# Side-chain swaps in a minibinder against a clostridial ribonuclease P protein

Target, the protein component of ribonuclease P from Clostridia: MSESKHPLALGRKYSLGSNRQHQYVYRKGKSFPGRHLVLIYLKGRDLRLGVSASSKVGNAVVRNRIRRYMREDFRHVKNQLKCGRYILLARTSAPEAGHQALTRDLRAVLERAKLFRDS

Starting binder, 94 residues: DEEGLDEKTLKLLKELLKIFMKLYRNMKREFLKEVEKKAKEKGKKKKKKAKKELKRLMDDMIEAFAEMMAEEFGLSKKEAKVLKKMLKKAVAKQ

Backbone model:
């Protein structure tokens, strides 16, 4: 997720009851796997995005680049999406696949999840 | 008990395991729907390749989930390793 040290540490003893925590999205949301990323979506009033690239994706430079790609791609479509909380997880294939493949993959999973609004 | 972790931490890790296993079952179901749809189009050779892809998908998910939870709850490296081990063991039993 973040490269900064403990920027918003919630503490080790936090109850799992909080719906603001990322675990809540994992617990209540639906998952849609792609070839190079995974989407987890929870219906809601707000539009929020979390991006994640584990240490297995690459070093810090690689992880920052992949997170940036996912944020940029999401930003370009967010006005067309249903509200809710989105988590995008990079798969270990993402760095070699490149930005264009991630862009196509993101659109494909969003379409499969039926998250584009009707207009 | 596990690896010298305190009771509250172990309870948290067990709850995180429950959350992950629910996600795993949902994701496996969605993945297999796509495999079945493609198998009707492209034949049985896709089933063996899909089993390998599911394993790679789940390995990716274990790493991503464990690291996100470690940051969210301030887990140490040891605690995160224990969580990853628990997740891997549970998935292997499926």

The site spans a target helix carrying His22, Gln23, Tyr26 and Arg27, strands carrying Ser31, Pro33, Val38, Ile40 and Leu89, and polar patches at Ser54 to Lys56 and at Arg91 and Thr92. The binder meets it mainly with helices 1 and 2.

All structures and binding effects here come from computational prediction, not laboratory measurement. Each trial is compared with the working design, the best so far. Residues belong to the binder unless assigned to the target.

## Trial 1: Leu57Ala

Carrying Leu57Ala in helix 2, the binder is predicted to attach far less firmly. Leucine rests against target Pro33 and Arg91, whereas alanine keeps no steady contact. The binder shifts, and Glu34, Met61 and Glu67 also lose contacts. Leucine's nonpolar bulk probably helps seat the whole helix. The swap is dropped.

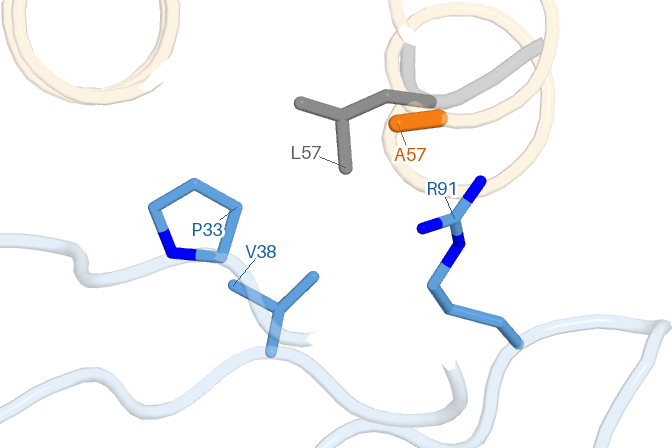
Leu57Ala near target Pro33, Val38 and Arg91, with the old side chain gray, the new one orange and target residues blue. In every panel, a dashed line is a polar contact in that particular model; the text counts only contacts that most of the models share.

## Trial 2: Ile19Thr, Met68Thr, Met69Asn, Glu72Asp

Ile19Thr in helix 1, with Met68Thr, Met69Asn and Glu72Asp in helix 2, leaves predicted binding about equal. Thr19 still touches target Tyr26 and Arg27. Positions 68 and 69 trade contact with target His22 and Tyr26 for hydrogen bonds to target Ser52 and Gln23, respectively, while Asp72 moves from target His22 to Asn19. The polar bonds may offset the lost packing. None is kept.

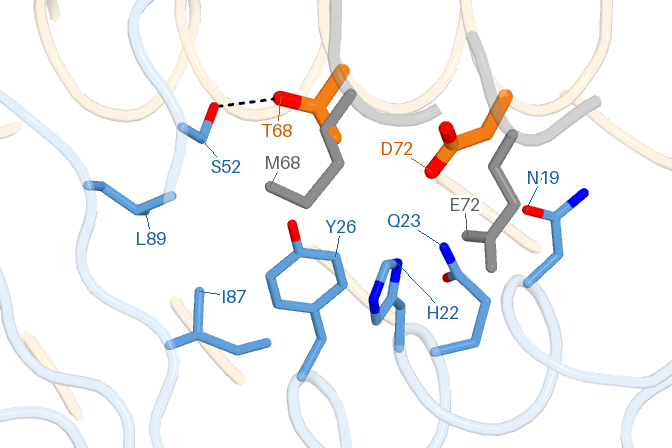
Glu72Asp and Met68Thr near target Asn19, His22, Tyr26 and Ser52.

## Trial 3: Asp60Gln, Glu63Tyr, Ala64Ser, Glu72His

For Asp60Gln, Glu63Tyr, Ala64Ser and Glu72His, all in helix 2, the predicted outcome is a loss of affinity. Gln60 hydrogen-bonds to target Arg91 and Thr92 but, being neutral, forfeits the salt bridge to that arginine. Ser64 leaves target Leu89, Tyr63 stays against target Lys56, and His72 bonds to target Asn19 and His22. The missing charge is a plausible cause, though not isolated. The set is dropped.

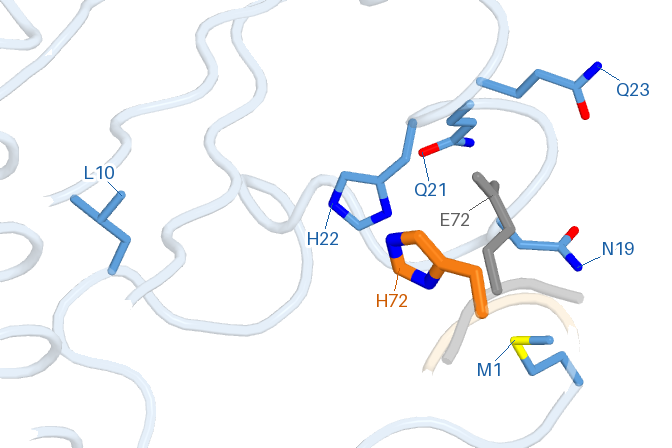
Glu72His near target Asn19, His22 and Gln23.

## Trial 4: Met61Val, Ala64Lys, Met69Asn, Gly74Val

Once Met61Val, Ala64Lys and Met69Asn are made in helix 2, with Gly74Val in the following loop, the predicted interaction is severely undermined. No reliable placement emerges, so new contacts are unknown. Met61 and Ala64 had covered target Leu89, with Met61 also reaching target Val38. A shorter side chain and a bulky charged one may suit this nonpolar patch poorly. None is retained.

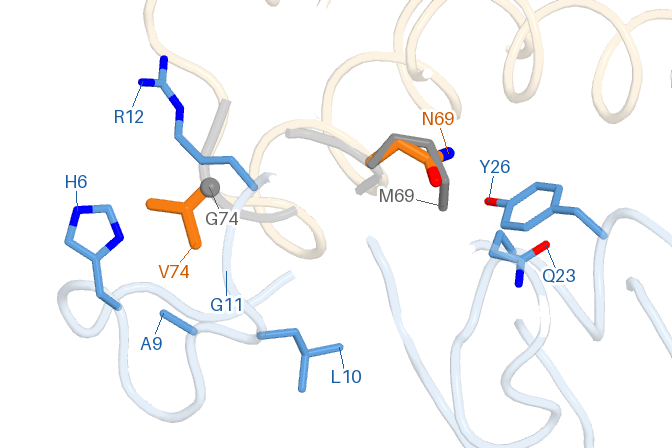
Gly74Val and Met69Asn near target Arg12, Gln23 and Tyr26, with the variant laid onto the earlier design's pose.

## Trial 5: Asn26Ser, Val35Ala, Met69Gln, Phe73Trp

Carrying Asn26Ser and Val35Ala in helix 1 and Met69Gln and Phe73Trp in helix 2, the binder is expected to attach about as firmly. Ser26 keeps only the bond to the backbone of target Ser31, and position 35 stays out of contact. Gln69 replaces packing with a hydrogen bond to target Gln23, while Trp73 turns from target Leu16 and Gln23 to Leu10. These positions appear adaptable. The working design stands.

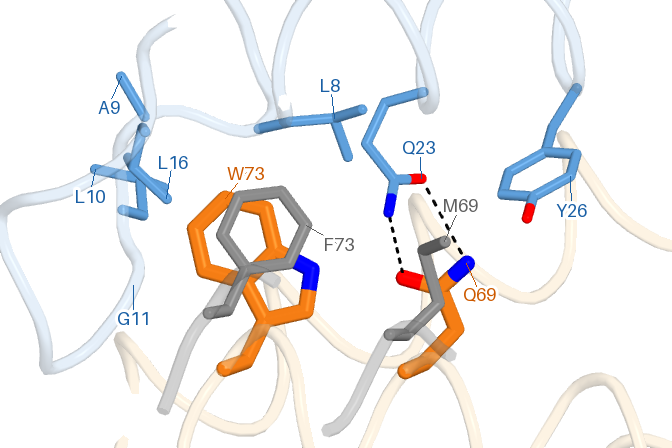
Phe73Trp and Met69Gln near target Leu10, Leu16, Gln23 and Tyr26.

## Trial 6: Leu23Ile, Glu53Tyr, Leu57Tyr, Phe65Val

Leu23Ile in helix 1, with Glu53Tyr, Leu57Tyr and Phe65Val in helix 2, leaves a far weaker predicted binder. Positions 23 and 65 both lose target Tyr26. Tyr57 hydrogen-bonds to target Arg91 but gives up target Pro33, and Tyr53 finds no lasting partner. Nonpolar contact thus thins in two places, either of which could explain the result. All are discarded.

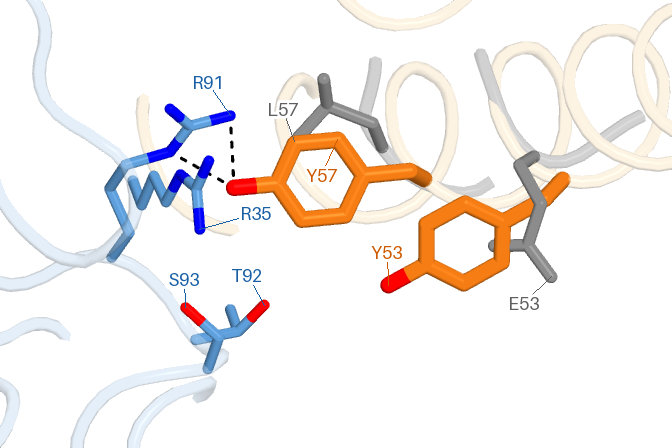
Leu57Tyr and Glu53Tyr near target Arg35, Arg91 and Thr92, with the old binder laid onto the new pose.

## Trial 7: Asn26Gln

For Asn26Gln in helix 1, the predicted outcome is essentially unchanged affinity. The longer amide preserves the hydrogen bonds to target Ser31 and adds contact with target Lys30 and Ser31. The extra reach apparently contributes little, and Asn26 stays.

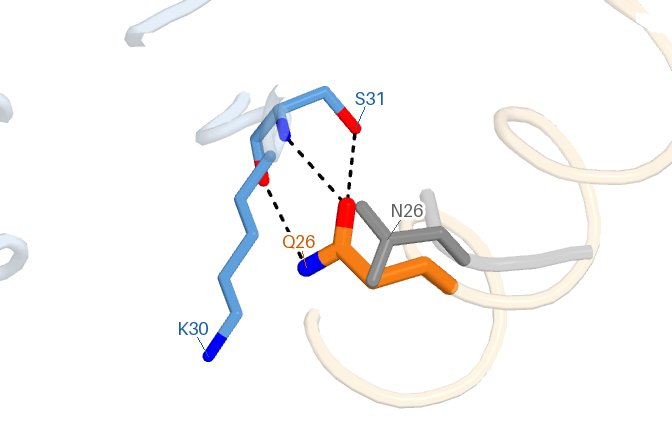
Asn26Gln beside target Lys30 and Ser31.

## Trial 8: Met27Asn

Once Met27Asn is made in helix 1, the modelled interaction is about as strong as before. Asparagine keeps contact with target Ser31 and Pro33 and hydrogen-bonds to the serine, but does not reach target Val38. The binder shifts, and Met61 leaves target Val38 and Leu89. A long nonpolar side chain seems unnecessary at 27. The swap is not adopted.

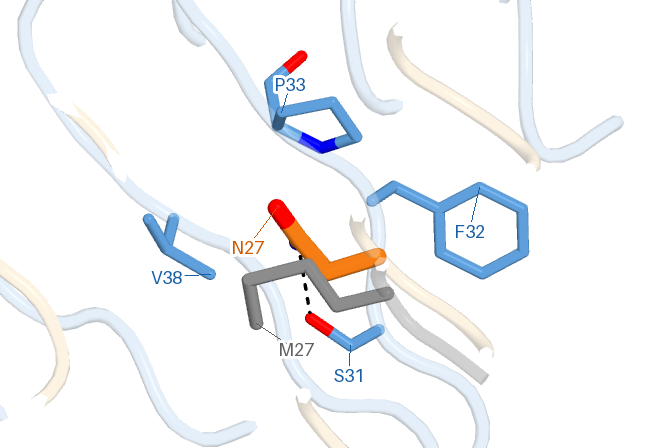
Met27Asn near target Ser31, Pro33 and Val38.

## Trial 9: Asp6Ser, Leu16Ile, Phe73Tyr, Gln94Glu

Carrying Asp6Ser and Gln94Glu in loops, Leu16Ile in helix 1 and Phe73Tyr in helix 2, the binder is predicted to attach with similar firmness. Positions 6, 16 and 94 have little or no target contact. Tyr73 gains a hydrogen bond to target Gln23 but loses target Leu16, perhaps an even exchange. Nothing carries forward.

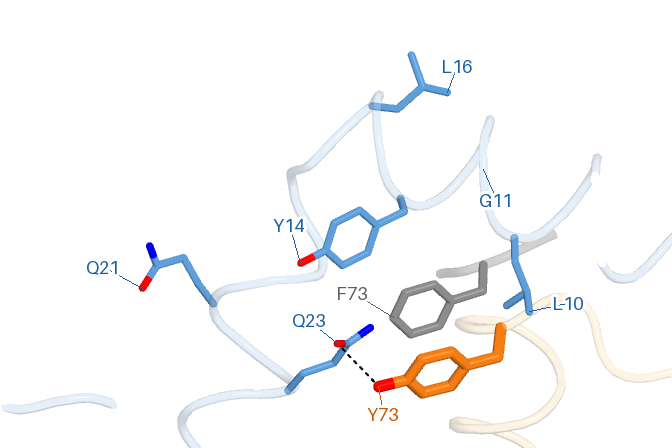
Phe73Tyr near target Leu16 and Gln23.

## Trial 10: Leu23Tyr, Glu30Gly, Glu53Gln, Glu67Met

Leu23Tyr and Glu30Gly in helix 1, with Glu53Gln and Glu67Met in helix 2, leave predicted binding much weaker. Met67 lies against target Ala53, Ser54 and Arg63 but lacks glutamate's hydrogen bonds to target Ser55. Tyr23 keeps leucine's partners and bonds to target Ser31, which Asn26 releases. Gly30 and Gln53 make no steady contact, and glycine may loosen the helix. The causes cannot be separated, and the set is dropped.

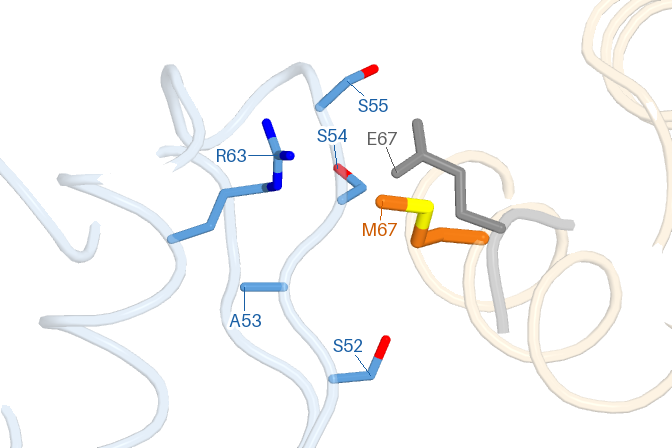
Glu67Met near target Ala53, Ser54, Ser55 and Arg63.

## Trial 11: Met68Val

For Met68Val in helix 2, the computed outcome is no real change in affinity. The shorter valine retains target Tyr26 and loses target His22, suggesting that the histidine contact is dispensable here. The swap is not kept.

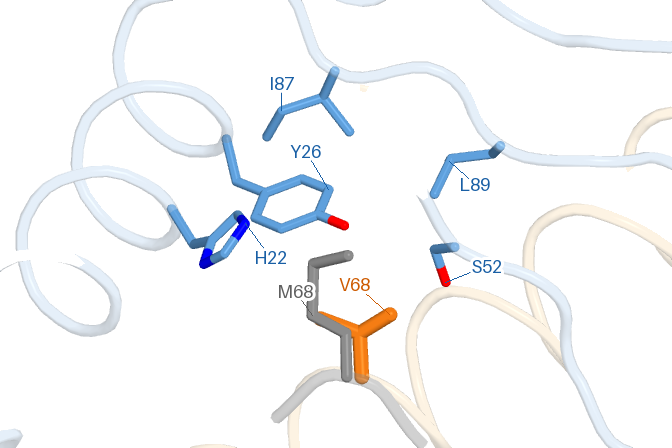
Met68Val near target His22 and Tyr26.

## Trial 12: Met68Gln

Once Met68Gln is made in helix 2, the predicted interaction is strengthened. Glutamine lies against target His22 and Tyr26, as methionine did. The binder shifts, bringing Glu72 and Phe73 against target Arg20 and breaking the salt bridge from Glu79 to target Arg12. A long side chain with a polar tip may suit this partly polar spot, but the contacts do not clearly explain the gain. This variant becomes the working design.

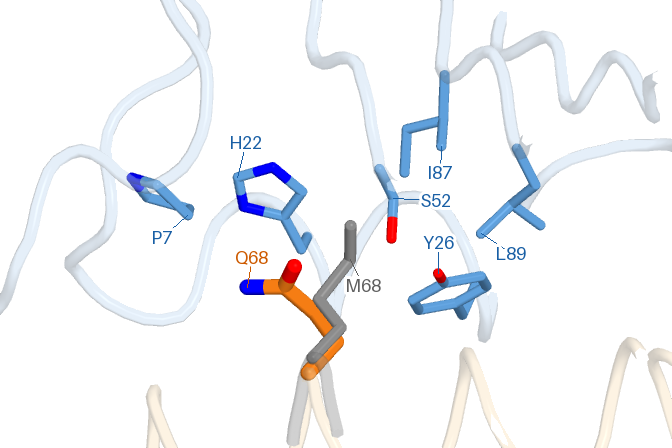
Met68Gln near target His22, Tyr26 and Ser52.

## Trial 13: Glu72Met

Carrying Glu72Met in helix 2, the binder is expected to hold about as firmly. Methionine gives up hydrogen bonds to target His22 and Gln23 and settles against target Asn19 and His22. Gln68 meanwhile gains a bond to target Ser52, which may compensate. The working design is unchanged.

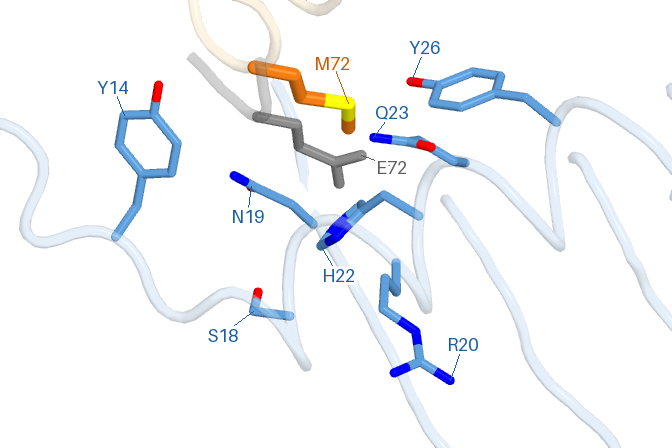
Glu72Met near target Asn19, His22 and Gln23.

## Trial 14: Glu63Asp

Glu63Asp in helix 2 leaves an equally good predicted binder. Aspartate keeps the contact with target Lys56 and adds a salt bridge to it. Such pairs often yield little when exposed to water, which may apply here. Glu63 stays.

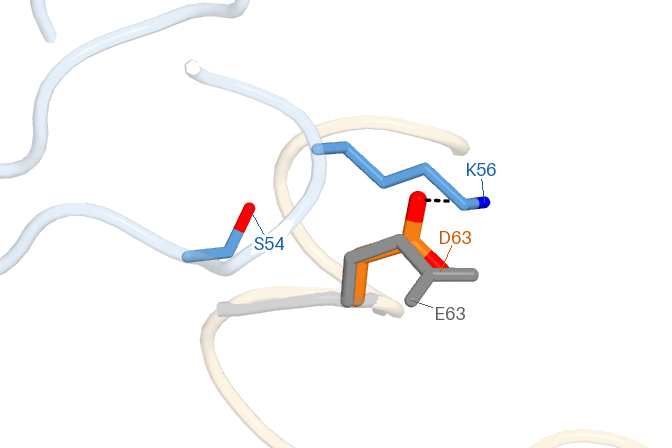
Glu63Asp beside target Ser54 and Lys56.

## Trial 15: Asn26Gln

For Asn26Gln in helix 1, now alongside Gln68, the predicted outcome is little change in affinity. Glutamine again bonds to target Ser31 and reaches target Lys30, while the backbone of Met27 loses its bond to that serine. Either amide seems adequate, and Asn26 remains.

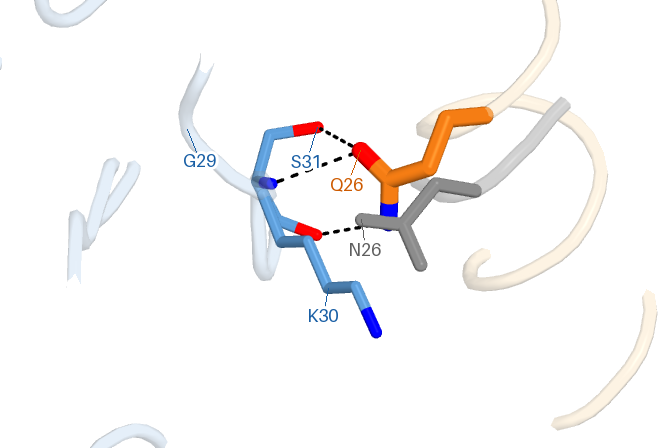
Asn26Gln near target Gly29, Lys30 and Ser31.

## Trial 16: Glu30Gln, Asp60Ala, Phe65Ile, Phe73Trp

Once Glu30Gln is made in helix 1, with Asp60Ala, Phe65Ile and Phe73Trp in helix 2, the modelled interaction is greatly weakened. The binder cannot be placed with confidence. Alanine cannot reproduce Asp60's side-chain bonds to target Arg91 and Thr92, and isoleucine removes an aromatic partner of target Tyr26. These are likelier causes than Trp73, tolerated in trial 5, though Glu30, which touched target Phe32, may also matter. The set is discarded.

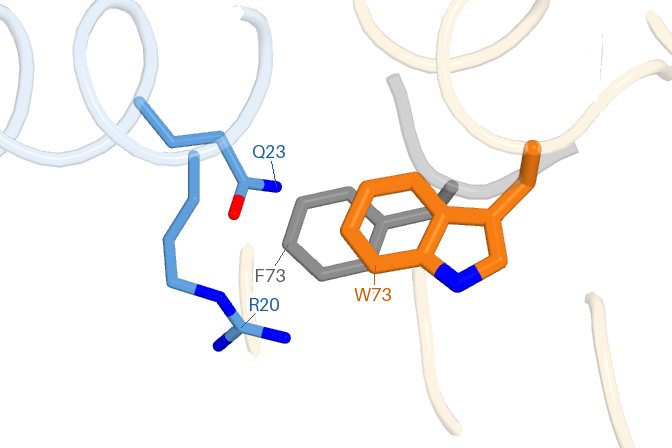
Phe73Trp near target Arg20 and Gln23.

## Trial 17: Ile19Thr, Met27Ala, Glu72Met, Lys88Arg

Carrying Ile19Thr and Met27Ala in helix 1, Glu72Met in helix 2 and Lys88Arg in helix 3, the binder is predicted to attach more firmly. Thr19 keeps target Tyr26 and Arg27. Ala27 loses target Val38 but retains target Pro33 and a backbone bond to target Ser31. Met72 trades hydrogen bonds for contact with target Tyr26, staying against target His22, and Arg88 remains off the interface.

As the binder shifts, Leu23's backbone bonds to target Ser31, Asn26 loses its bonds there, and Gln68 bonds to target Ser52. The smaller helix 1 side chains may allow a better fit, but no single swap can be credited, and Glu72Met alone was neutral. All four enter the working design.

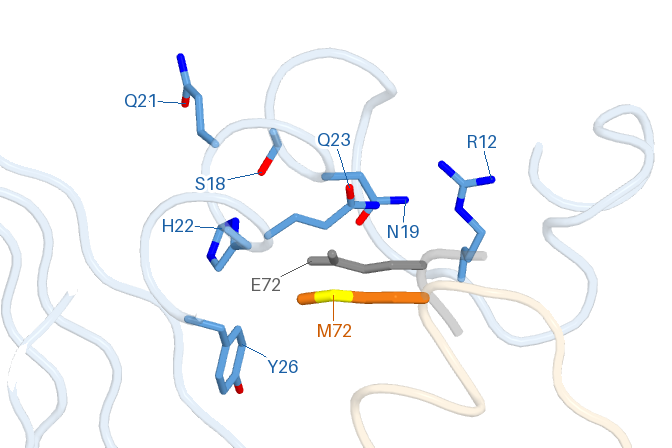
Glu72Met near target His22, Gln23 and Tyr26.

## Trial 18: Phe31Lys, Leu57Lys, Asp60Asn, Glu63Arg

Phe31Lys in helix 1, with Leu57Lys, Asp60Asn and Glu63Arg in helix 2, leaves a far weaker predicted binder. No dependable binding arrangement is found. Phe31 only grazed target Pro33, but Leu57 and Asp60 engaged target Arg91, and Glu63 touched target Lys56. Every swap makes the binder more positive, so repulsion from these basic residues is a reasonable inference. None is kept.

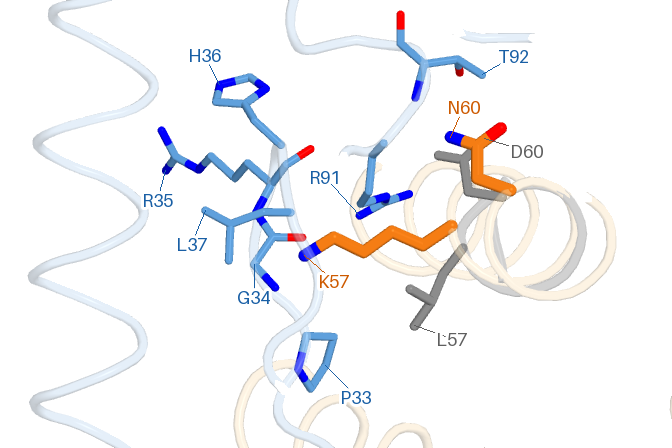
Asp60Asn and Leu57Lys near target Pro33, Arg35, Arg91 and Thr92, with the variant laid onto the earlier design's pose.

## The resulting design

The best design comes from trial 17 and carries Ile19Thr, Met27Ala, Met68Gln, Glu72Met and Lys88Arg. Its predicted binding is far better than the starting binder's, and its interface is modelled with confidence.

Final sequence: DEEGLDEKTLKLLKELLKTFMKLYRNAKREFLKEVEKKAKEKGKKKKKKAKKELKRLMDDMIEAFAEQMAEMFGLSKKEAKVLKKMLRKAVAKQ

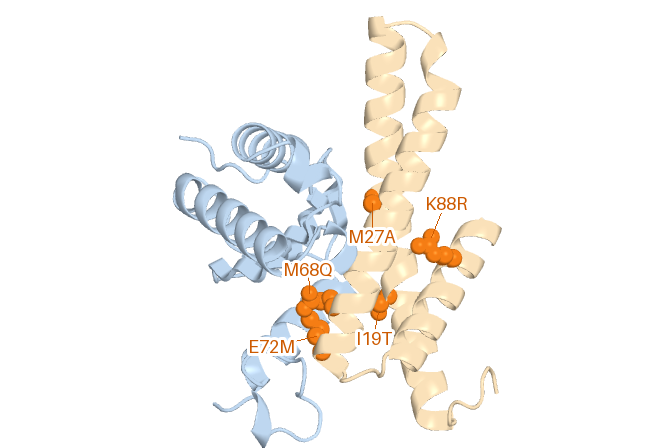
The final complex, with the target pale blue, the binder pale orange and side chains that differ from the start as orange spheres.

## What this target wants from a binder

The predictions favor leucine at 57, against target Pro33 and Arg91, and glutamine at 68, beside target Tyr26 and Ser52. Single swaps support both choices. Combined swaps suggest keeping acidic Asp60 for target Arg91 and Thr92, Glu67 for hydrogen bonds to target Ser55, Leu23 and Phe65 around target Tyr26, and nonpolar Met61 and Ala64 over target Val38 and Leu89.

Positions 26, 69, 72 and 73 tolerate several side chains, and either acid serves at 63. Thr19, Ala27 and Met72 are favored as part of a group. The predictions argue against shrinking Leu57 and, less directly, against neutralizing Asp60, uncovering target Tyr26 or placing positive charge near target Arg91 and Lys56. An added hydrogen bond or salt bridge does not by itself ensure better predicted binding.